Designing an antibody Fv against a DUF1893 protein from Falseniella ignava

Charged side chains are comfortable in water, and a binder that covers them must replace the interactions it takes away. This site on the Falseniella ignava DUF1893 domain-containing protein poses that problem across helices and loops, where acidic and basic residues mingle with a few nonpolar ones.

Target sequence: MTLESVIKLLHDEDYALVIEHQEQVYPFEGRGIRPLYEVYRHQKALLNQSLVADKVSGKAHAMLCVAGGAKAVYADLMSADATEIYQSNGIHYEYGQSVPHILNRDRSDLCPIEQLAGDLTPDCVESLCIRIESFFEKIAQNQKGK

Starting Fv: VH: EVKLLESGPGLVQPSQTLSLTCTVSGFSLTFYIDSWVRQPPGKGLEWIAAINDFDSTEYNSALKSRLSINRDTSKSQVFLKMNSLQTEDTAIYFCTRGPAGSAPQYWGPGTMVTVSS VL: DIQMTQSPPSLSASLGDKVTITCQASQDILGKLAWYQQKPGKAPRQLIRYAELLALGTPSRFSGSGSGRDFSFSISNVASEDIASYYCLQFRNGRTFGAGTKLEIK

Predicted complex (target, then binder):
């Protein structure tokens, strides 16, 4: 399979994430980094030698793709940090648009997930996962505390 | 509100070791990086060292051989040691805190260190 | 190591002017640049984050722009309270301040 065919499925079916692994295609729904993060935590083998298409790839996303062993990654929007990580690790990457940083919706600050990845070296994926879990727990607690 | 307060010896003799302490209160950041920045009288700002909430350290390459930065999270303190002081190390030393991987957001008032015989 | 070249070293303006200060990095810093204001005898204050984002409490007459190696900081409608020294800071690898720009009002 080609990265082009994986990208086409992402766009035509409006999935959040599409992974090709060993000639099988795995589409995912959801938002933000959560679909990729869940794959990394619970189905990490799917990332090994995979083709990945997502809507956004920032530093956190790139760290997970590299740690999972992805072969090639496409994103509609890709940050400068993500391209540095893919280049440094020999991962083929393509994008619709390149940006210096992934911003929040109103463009007043960095995306929260990108802030969590901020100072981590690309090989500190365990620390990244701890921060992502803490962030998700904080969001869940805020909604239940109502 | 976040406050940083530096403390140090004030006057130190050449060849001695500088020890500075920064005490942080009013904590508001979950993940952060702390830095020391100095400013010689009448001159610009010079970054010295940084340490993050995972104890990863960075040093100014020109000073690295003389520097050690450490922290004690139980006391909310950050420490700077600088060996082999010279008169050129006379400066105001600022403690800073910012979001992890980012630039300084909060600054202490600074502490003056004079290196003189 | 990343070097920062800030210019001009000093700048004289009239009230209401627009002024611009530049910083050039020795290599691409991926937009990881901040701008600081320092008044005499005070600690620096962060004005701009990530080249273009206003820090908390920064008046909108302050702005930043740039990418790659080349960055600009501007003050529109200069006021007397803007008398200060201004510094850029790169934070891609280590931290490096520019040499500073002293702003004076005529």
């Amino acid at each position: 399979m080609t990265l082009e065919s994986v990208i086409k499925l992402l766009h035509d079916e409006d999935y959040a994430l599409v992974i090709e692994h060993q000639e099988q295609v795995y589409p995912f729904e959801g938002r933000g980094i959560r679909p990729l993060y869940e794959v990394y935590r619970h189905q990490k083998a799917l990332l090994n030698q995979s083709l990945v298409a997502d809507k956004v790839s920032g530093k956190a996303h790139a760290m997970l793709c590299v740690a999972g062993g992805a072969k090639a990654v496409y994103a509609d929007l890709m940050s400068a940090d993500a391209t540095e990580i893919y280049q440094s690790n020999g991962i083929h990457y393509e994008y619709g648009q390149s940006v210096p940083h992934i911003l929040n919706r109103d463009r007043s600050d960095l995306c929260p997930i990108e802030q969590l990845a901020g100072d981590l070296t690309p090989d500190c994926v365990e620390s990244l996962c701890i921060r992502i879990e803490s962030f998700f727990e904080k969001i869940a607690q805020n909604q239940k505390g109502k | 509100e976040v406050k940083l307060l530096e403390s140090g010896p004030g006057l130190v003799q050449p060849s001695q070791t500088l020890s500075l302490t920064c005490t942080v209160s009013g904590f508001s950041l979950t993940f952060y990086i702390d830095s020391w920045v100095r400013q010689p009288p009448g001159k610009g700002l010079e970054w010295i060292a940084a340490i993050n909430d995972f104890d990863s350290t960075e040093y100014n390459s020109a000073l690295k051989s003389r520097l050690s930065i450490n922290r004690d999270t139980s006391k909310s303190q950050v420490f700077l040691k600088m060996n082999s002081l010279q008169t050129e190390d006379t400066a105001i030393y600022f403690c800073t805190r910012g979001p992890a991987g980012s630039a300084p957001q909060y600054w202490g008032p600074g502490t003056m260190v004079t290196v003189s015989s | 190591d990343i070097q920062m070249t800030q210019s001009p070293p000093s700048l004289s303006a009239s009230l209401g002017d627009k002024v611009t200060i530049t910083c050039q990095a020795s290599q691409d810093i991926l937009g990881k640049l901040a701008w600081y204001q320092q008044k005499p005898g005070k600690a620096p204050r962060q004005l701009i984050r990530y080249a273009e984002l206003l820090a908390l409490g920064t008046p909108s007459r302050f702005s930043g722009s740039g990418s790659g190696r080349d960055f600009s900081f501007s003050i529109s409608n200069v006021a007397s309270e803007d008398i200060a020294s201004y510094y850029c800071l790169q934070f891609r690898n280590g931290r490096t301040f520019g040499a500073g720009t002293k702003l004076e009002i005529k």

Binder residues carry H: for the heavy chain or L: for the light, and target residues have no prefix. Numbering is sequential along each chain and follows no antibody scheme. All structures and outcomes here come from computation, not from experiment. Each trial modifies the baseline, the best design so far.

Trial 1. The pair H:D53P and L:L30I seems to hurt predicted binding badly. In the baseline, H:Asp53 in CDR-H2 forms a salt bridge with Arg131 while lying near the like-charged Asp119, and L:Leu30 in CDR-L1 rests against Ala80 and Glu84. The variant cannot be placed reliably on the target. Proline removes the charge and restricts the backbone, and isoleucine moves a branch closer to it, so either could be responsible.

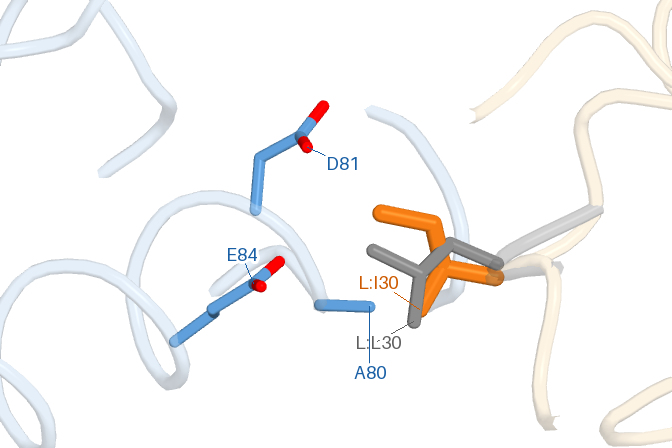
L:L30I beside Ala80, Asp81 and Glu84, with the old side chain gray, the new one orange and target residues blue. In every panel, a dashed line is a polar contact in that particular model; some don't hold up in repeat predictions, and the text doesn't count them.

Trial 2. H:N52Y with H:G101S is a large loss for modelled binding. H:Asn52 in CDR-H2 hydrogen-bonds to Asp119, and H:Gly101 in CDR-H3 grazes Gly118 and Asp119. Both substitutions add bulk near the same target loop, which suggests crowding, but the variant has no dependable pose to confirm it.

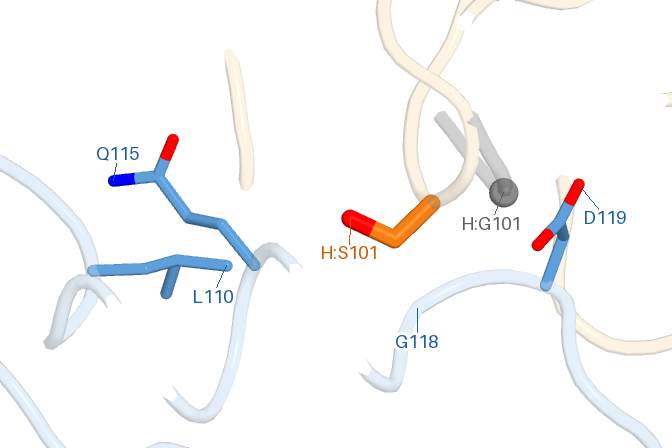
H:G101S, laid onto the earlier design's pose, near Gln115, Gly118 and Asp119.

Trial 3. After H:F54Q, the modelled interface is plausibly more stable. The CDR-H2 phenylalanine packs against Ser127 and Arg131, whereas glutamine only brushes them. Reduced contact does not explain a gain, though a polar amide may suit these polar surroundings better. H:Gln54 enters the baseline.

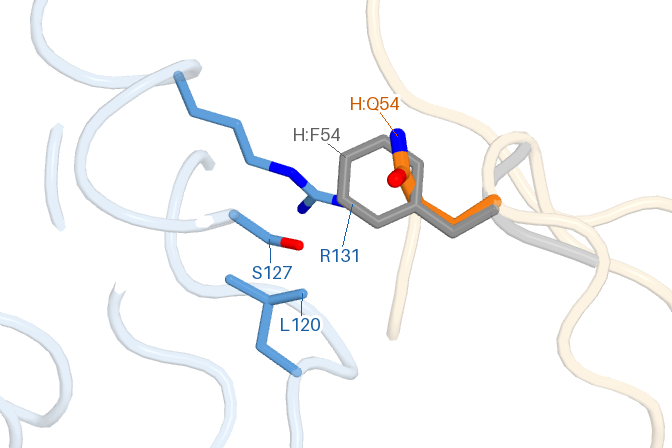
H:F54Q with Leu120, Ser127 and Arg131.

Trial 4. Against the baseline, the variant with H:G101A and L:Y50F loses heavily on predicted affinity. L:Tyr50 in CDR-L2 lies against His101 and Leu110, and phenylalanine deletes its hydroxyl. Alanine adds a methyl group near Gly118 and Asp119. With no trustworthy pose and two simultaneous changes, the cause stays open.

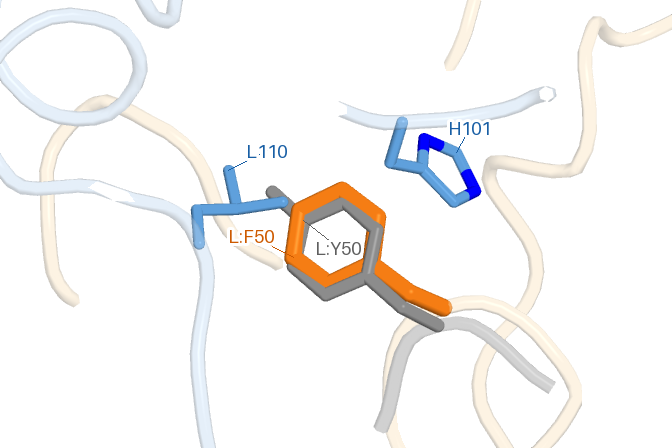
L:Y50F with His101 and Leu110.

Trial 5. The L:L53A variant is predicted to bind about on par with the baseline. This CDR-L2 position trades contact with Asp109 for contact with Ser108. Meanwhile L:Arg49 adds packing against Asp109, and L:Glu52 gains a salt bridge to Arg107. The changes may offset one another, and the baseline keeps its leucine.

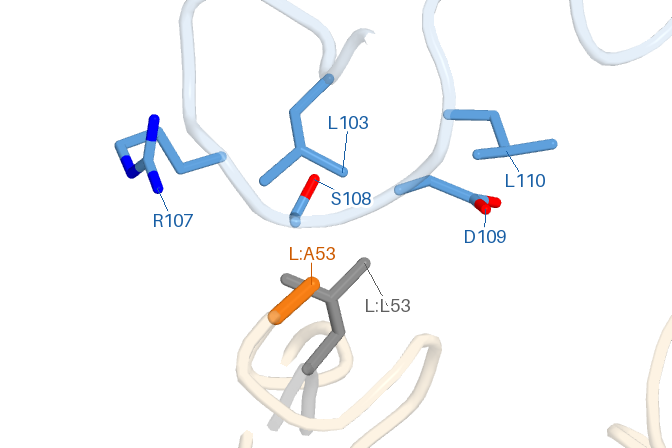
L:L53A near Arg107, Ser108 and Asp109.

Trial 6. L:L30H together with L:K32Y is expected to raise affinity. In CDR-L1, histidine keeps leucine's contact with Ala80 and hydrogen-bonds to Glu84, although a backbone hydrogen bond to His101 disappears. Tyrosine replaces lysine's salt bridge to Asp81 with a hydrogen bond and packing, and still touches His101. Elsewhere, the bridge from L:Glu52 to Arg107 forms and that from H:Asp53 to Arg131 breaks. Polar rings may help by covering the acids while still bonding to them. Both substitutions are carried forward, with no way to divide the credit.

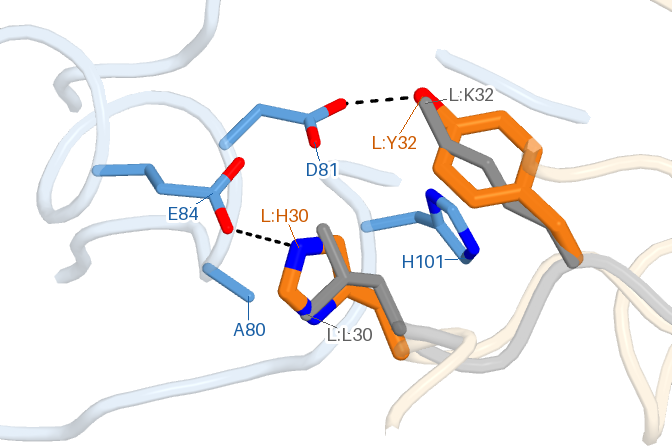
L:L30H and L:K32Y with Ala80, Asp81, Glu84 and His101.

Trial 7. Combining L:H30R with L:Y32K appears to damage predicted binding severely. Arginine bridges to Glu84 and hydrogen-bonds to the Ala80 backbone, while lysine restores the bridge to Asp81. However, tyrosine's packing against Asp81 and His101 is gone, as is the link between L:Glu52 and Arg107. The new ion pairs perhaps cannot repay those losses and the cost of dehydrating the charges.

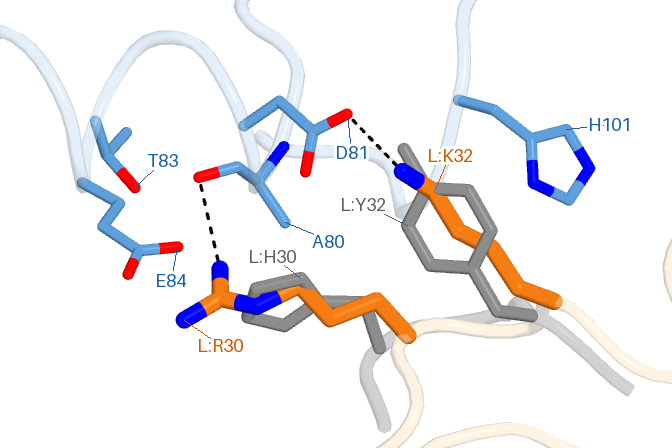
L:H30R and L:Y32K with Ala80, Asp81, Glu84 and His101.

Trial 8. L:R92K is a predicted gain for binding. Arginine and lysine at this CDR-L3 position both form a salt bridge with Glu84. The difference appears at L:His30, which now packs against Asp81 and hydrogen-bonds to it. Lysine's smaller charged group may give the histidine room to settle, and L:Lys92 joins the baseline.

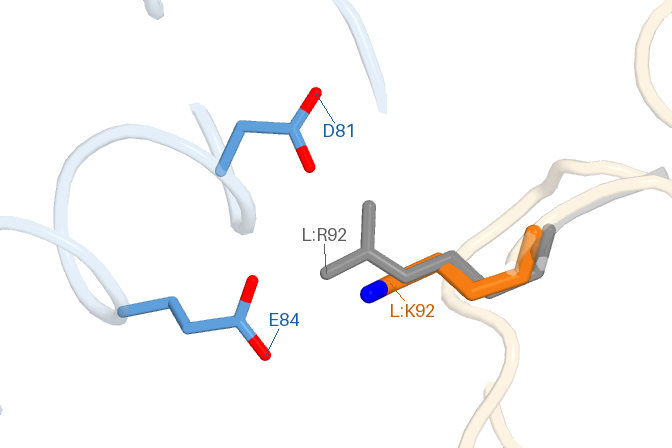
L:R92K with Asp81 and Glu84.

Trial 9. With H:Q54V, the computed interface is plausibly less stable. Glutamine skims Leu120 and Arg131, and valine skims only Arg131. H:Thr30 gains a hydrogen bond to Lys138 and H:Phe31 reaches Ser134 and Phe135, but the light chain loses packing between L:His30 and Asp81 and between L:Ser67 and Pro100. Glutamine has now outperformed two hydrophobic residues, suggesting that this position prefers polarity.

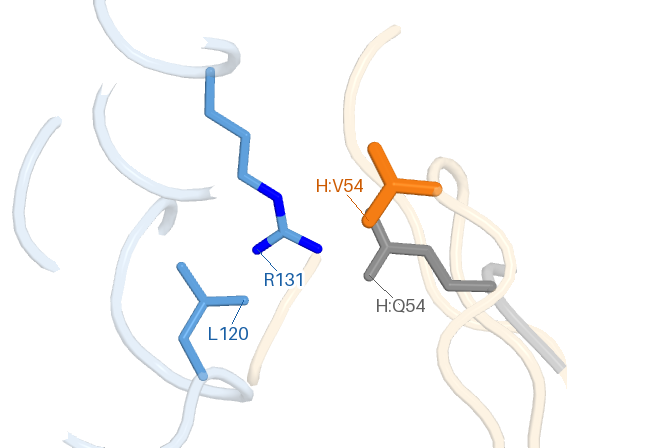
H:Q54V with Leu120 and Arg131.

Trial 10. The variant carrying H:P99G and L:R49H falls far behind the baseline on predicted affinity. The framework residue L:Arg49 forms a salt bridge with Asp109, whereas histidine scarcely reaches Ser108 and Asp109, and the binder shifts on the target. Neither proline nor glycine makes lasting target contact, but glycine could loosen CDR-H3. The two effects cannot be separated here.

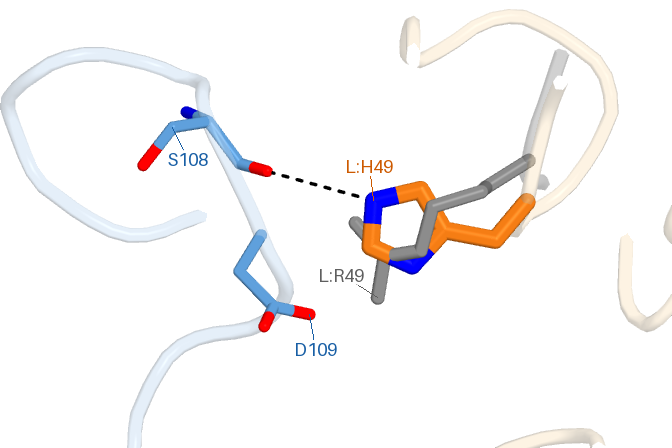
L:R49H with Ser108 and Asp109.

Trial 11. The H:N52F variant is predicted to bind more weakly than the baseline. Asparagine's hydrogen bond to Asp119 gives way to simple packing. A phenyl ring offers the carboxylate no comparable donor. Since the earlier tyrosine variant also fared poorly, a compact polar side chain is probably the better fit.

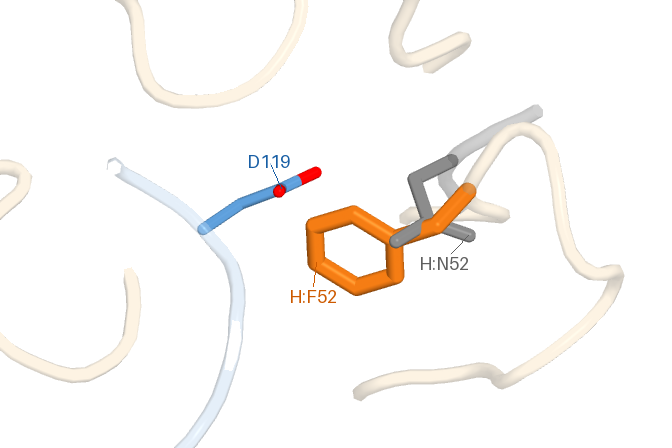
H:N52F with Asp119.

Trial 12. H:G101K is expected to lower affinity sharply. Lysine presses against Gly118 and Asp119, which glycine only grazes, yet forms no salt bridge. This lone substitution agrees with the paired serine and alanine trials. CDR-H3 may lack room for a side chain here, or may need a backbone shape that favors glycine.

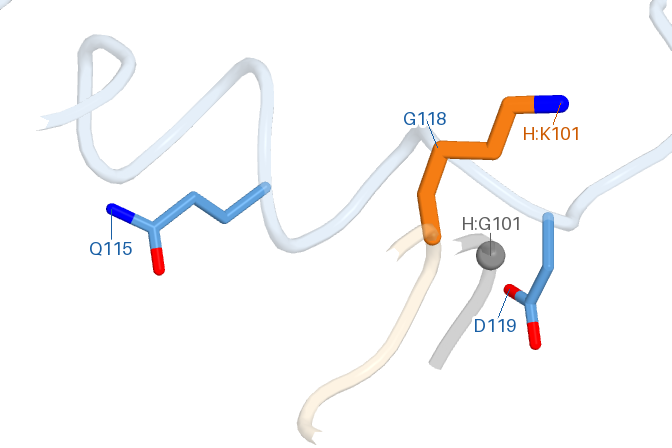
H:G101K with Gln115, Gly118 and Asp119.

Trial 13. L:H30R with L:K92T seems to hurt modelled binding greatly. Arginine bridges to both Asp81 and Glu84 but lacks histidine's packing against them. Threonine makes no stable target contact, so lysine's bridge to Glu84 vanishes, and L:Ser67 also leaves Pro100. Apparently one arginine spanning both acids cannot stand in for the histidine and lysine together.

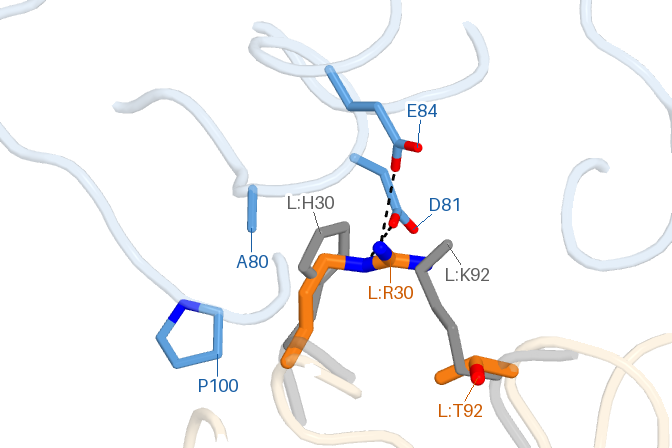
L:H30R and L:K92T with Ala80, Asp81, Glu84 and Pro100.

Trial 14. The combination of H:D55G, L:R49H and L:L53A is a gain for predicted binding. L:His49 gives up arginine's salt bridge but packs against Asp109 and hydrogen-bonds to the Ser108 backbone. L:Ala53 touches Ser108, where leucine touched Asp109. L:Tyr32 adds a backbone hydrogen bond to His101, and L:Glu52 meets Leu103. The altered CDR-H2 position has no persistent target contact before or after. Neither light-chain substitution brought a gain in its earlier trial, so alanine may be making room for histidine to approach, although H:D55G could also contribute. All three are kept.

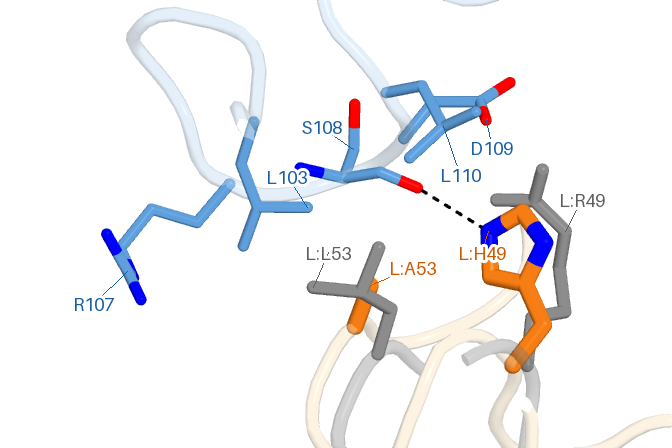
L:L53A and L:R49H with Leu103, Arg107, Ser108 and Asp109.

Trial 15. After L:H30Y, the modelled interface is plausibly much less stable. Tyrosine still lies against Ala80 and Glu84 and hydrogen-bonds to the latter, but histidine's packing and hydrogen bond with Asp81 are lost. The longer side chain may fit poorly between the two acids, and the baseline stands.

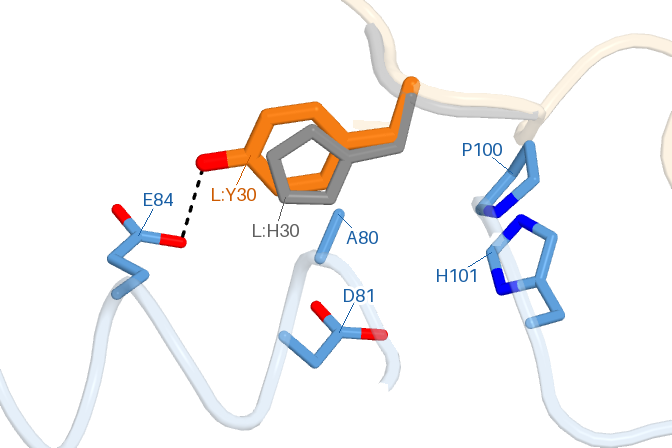
L:H30Y with Ala80, Asp81 and Glu84.

The best design is that of trial 14, which is predicted to bind far better than the start and has a confidently modelled interface. It carries H:F54Q, H:D55G, L:L30H, L:K32Y, L:R49H, L:L53A and L:R92K.

Final Fv: VH: EVKLLESGPGLVQPSQTLSLTCTVSGFSLTFYIDSWVRQPPGKGLEWIAAINDQGSTEYNSALKSRLSINRDTSKSQVFLKMNSLQTEDTAIYFCTRGPAGSAPQYWGPGTMVTVSS VL: DIQMTQSPPSLSASLGDKVTITCQASQDIHGYLAWYQQKPGKAPRQLIHYAEALALGTPSRFSGSGSGRDFSFSISNVASEDIASYYCLQFKNGRTFGAGTKLEIK

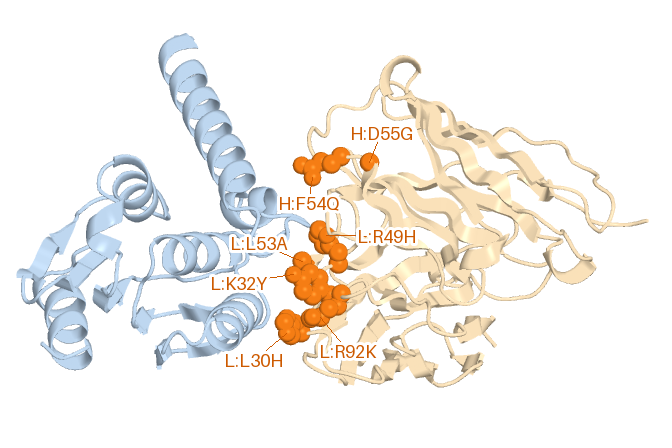
The final complex, with the target pale blue, the binder pale orange and side chains that differ from the start as orange spheres.

At the acidic helix bearing Asp81 and Glu84, the predictions favor two polar rings and one positive charge: L:His30, L:Tyr32 and L:Lys92. Along the stretch from Pro100 to Leu110, they favor L:His49 together with the small L:Ala53, while the aromatic L:Tyr50 covers His101 and Leu110 and the acidic L:Glu52 pairs with Arg107. Near Asp119, they favor the compact hydrogen-bonding H:Asn52 and the absence of a side chain at H:Gly101. Beside Arg131, H:Phe31 supplies packing and the polar H:Gln54 is preferred to hydrophobic alternatives. The predictions argue against adding bulk near Asp119, replacing L:His30 with longer side chains, and trading well-packed polar rings for extra salt bridges.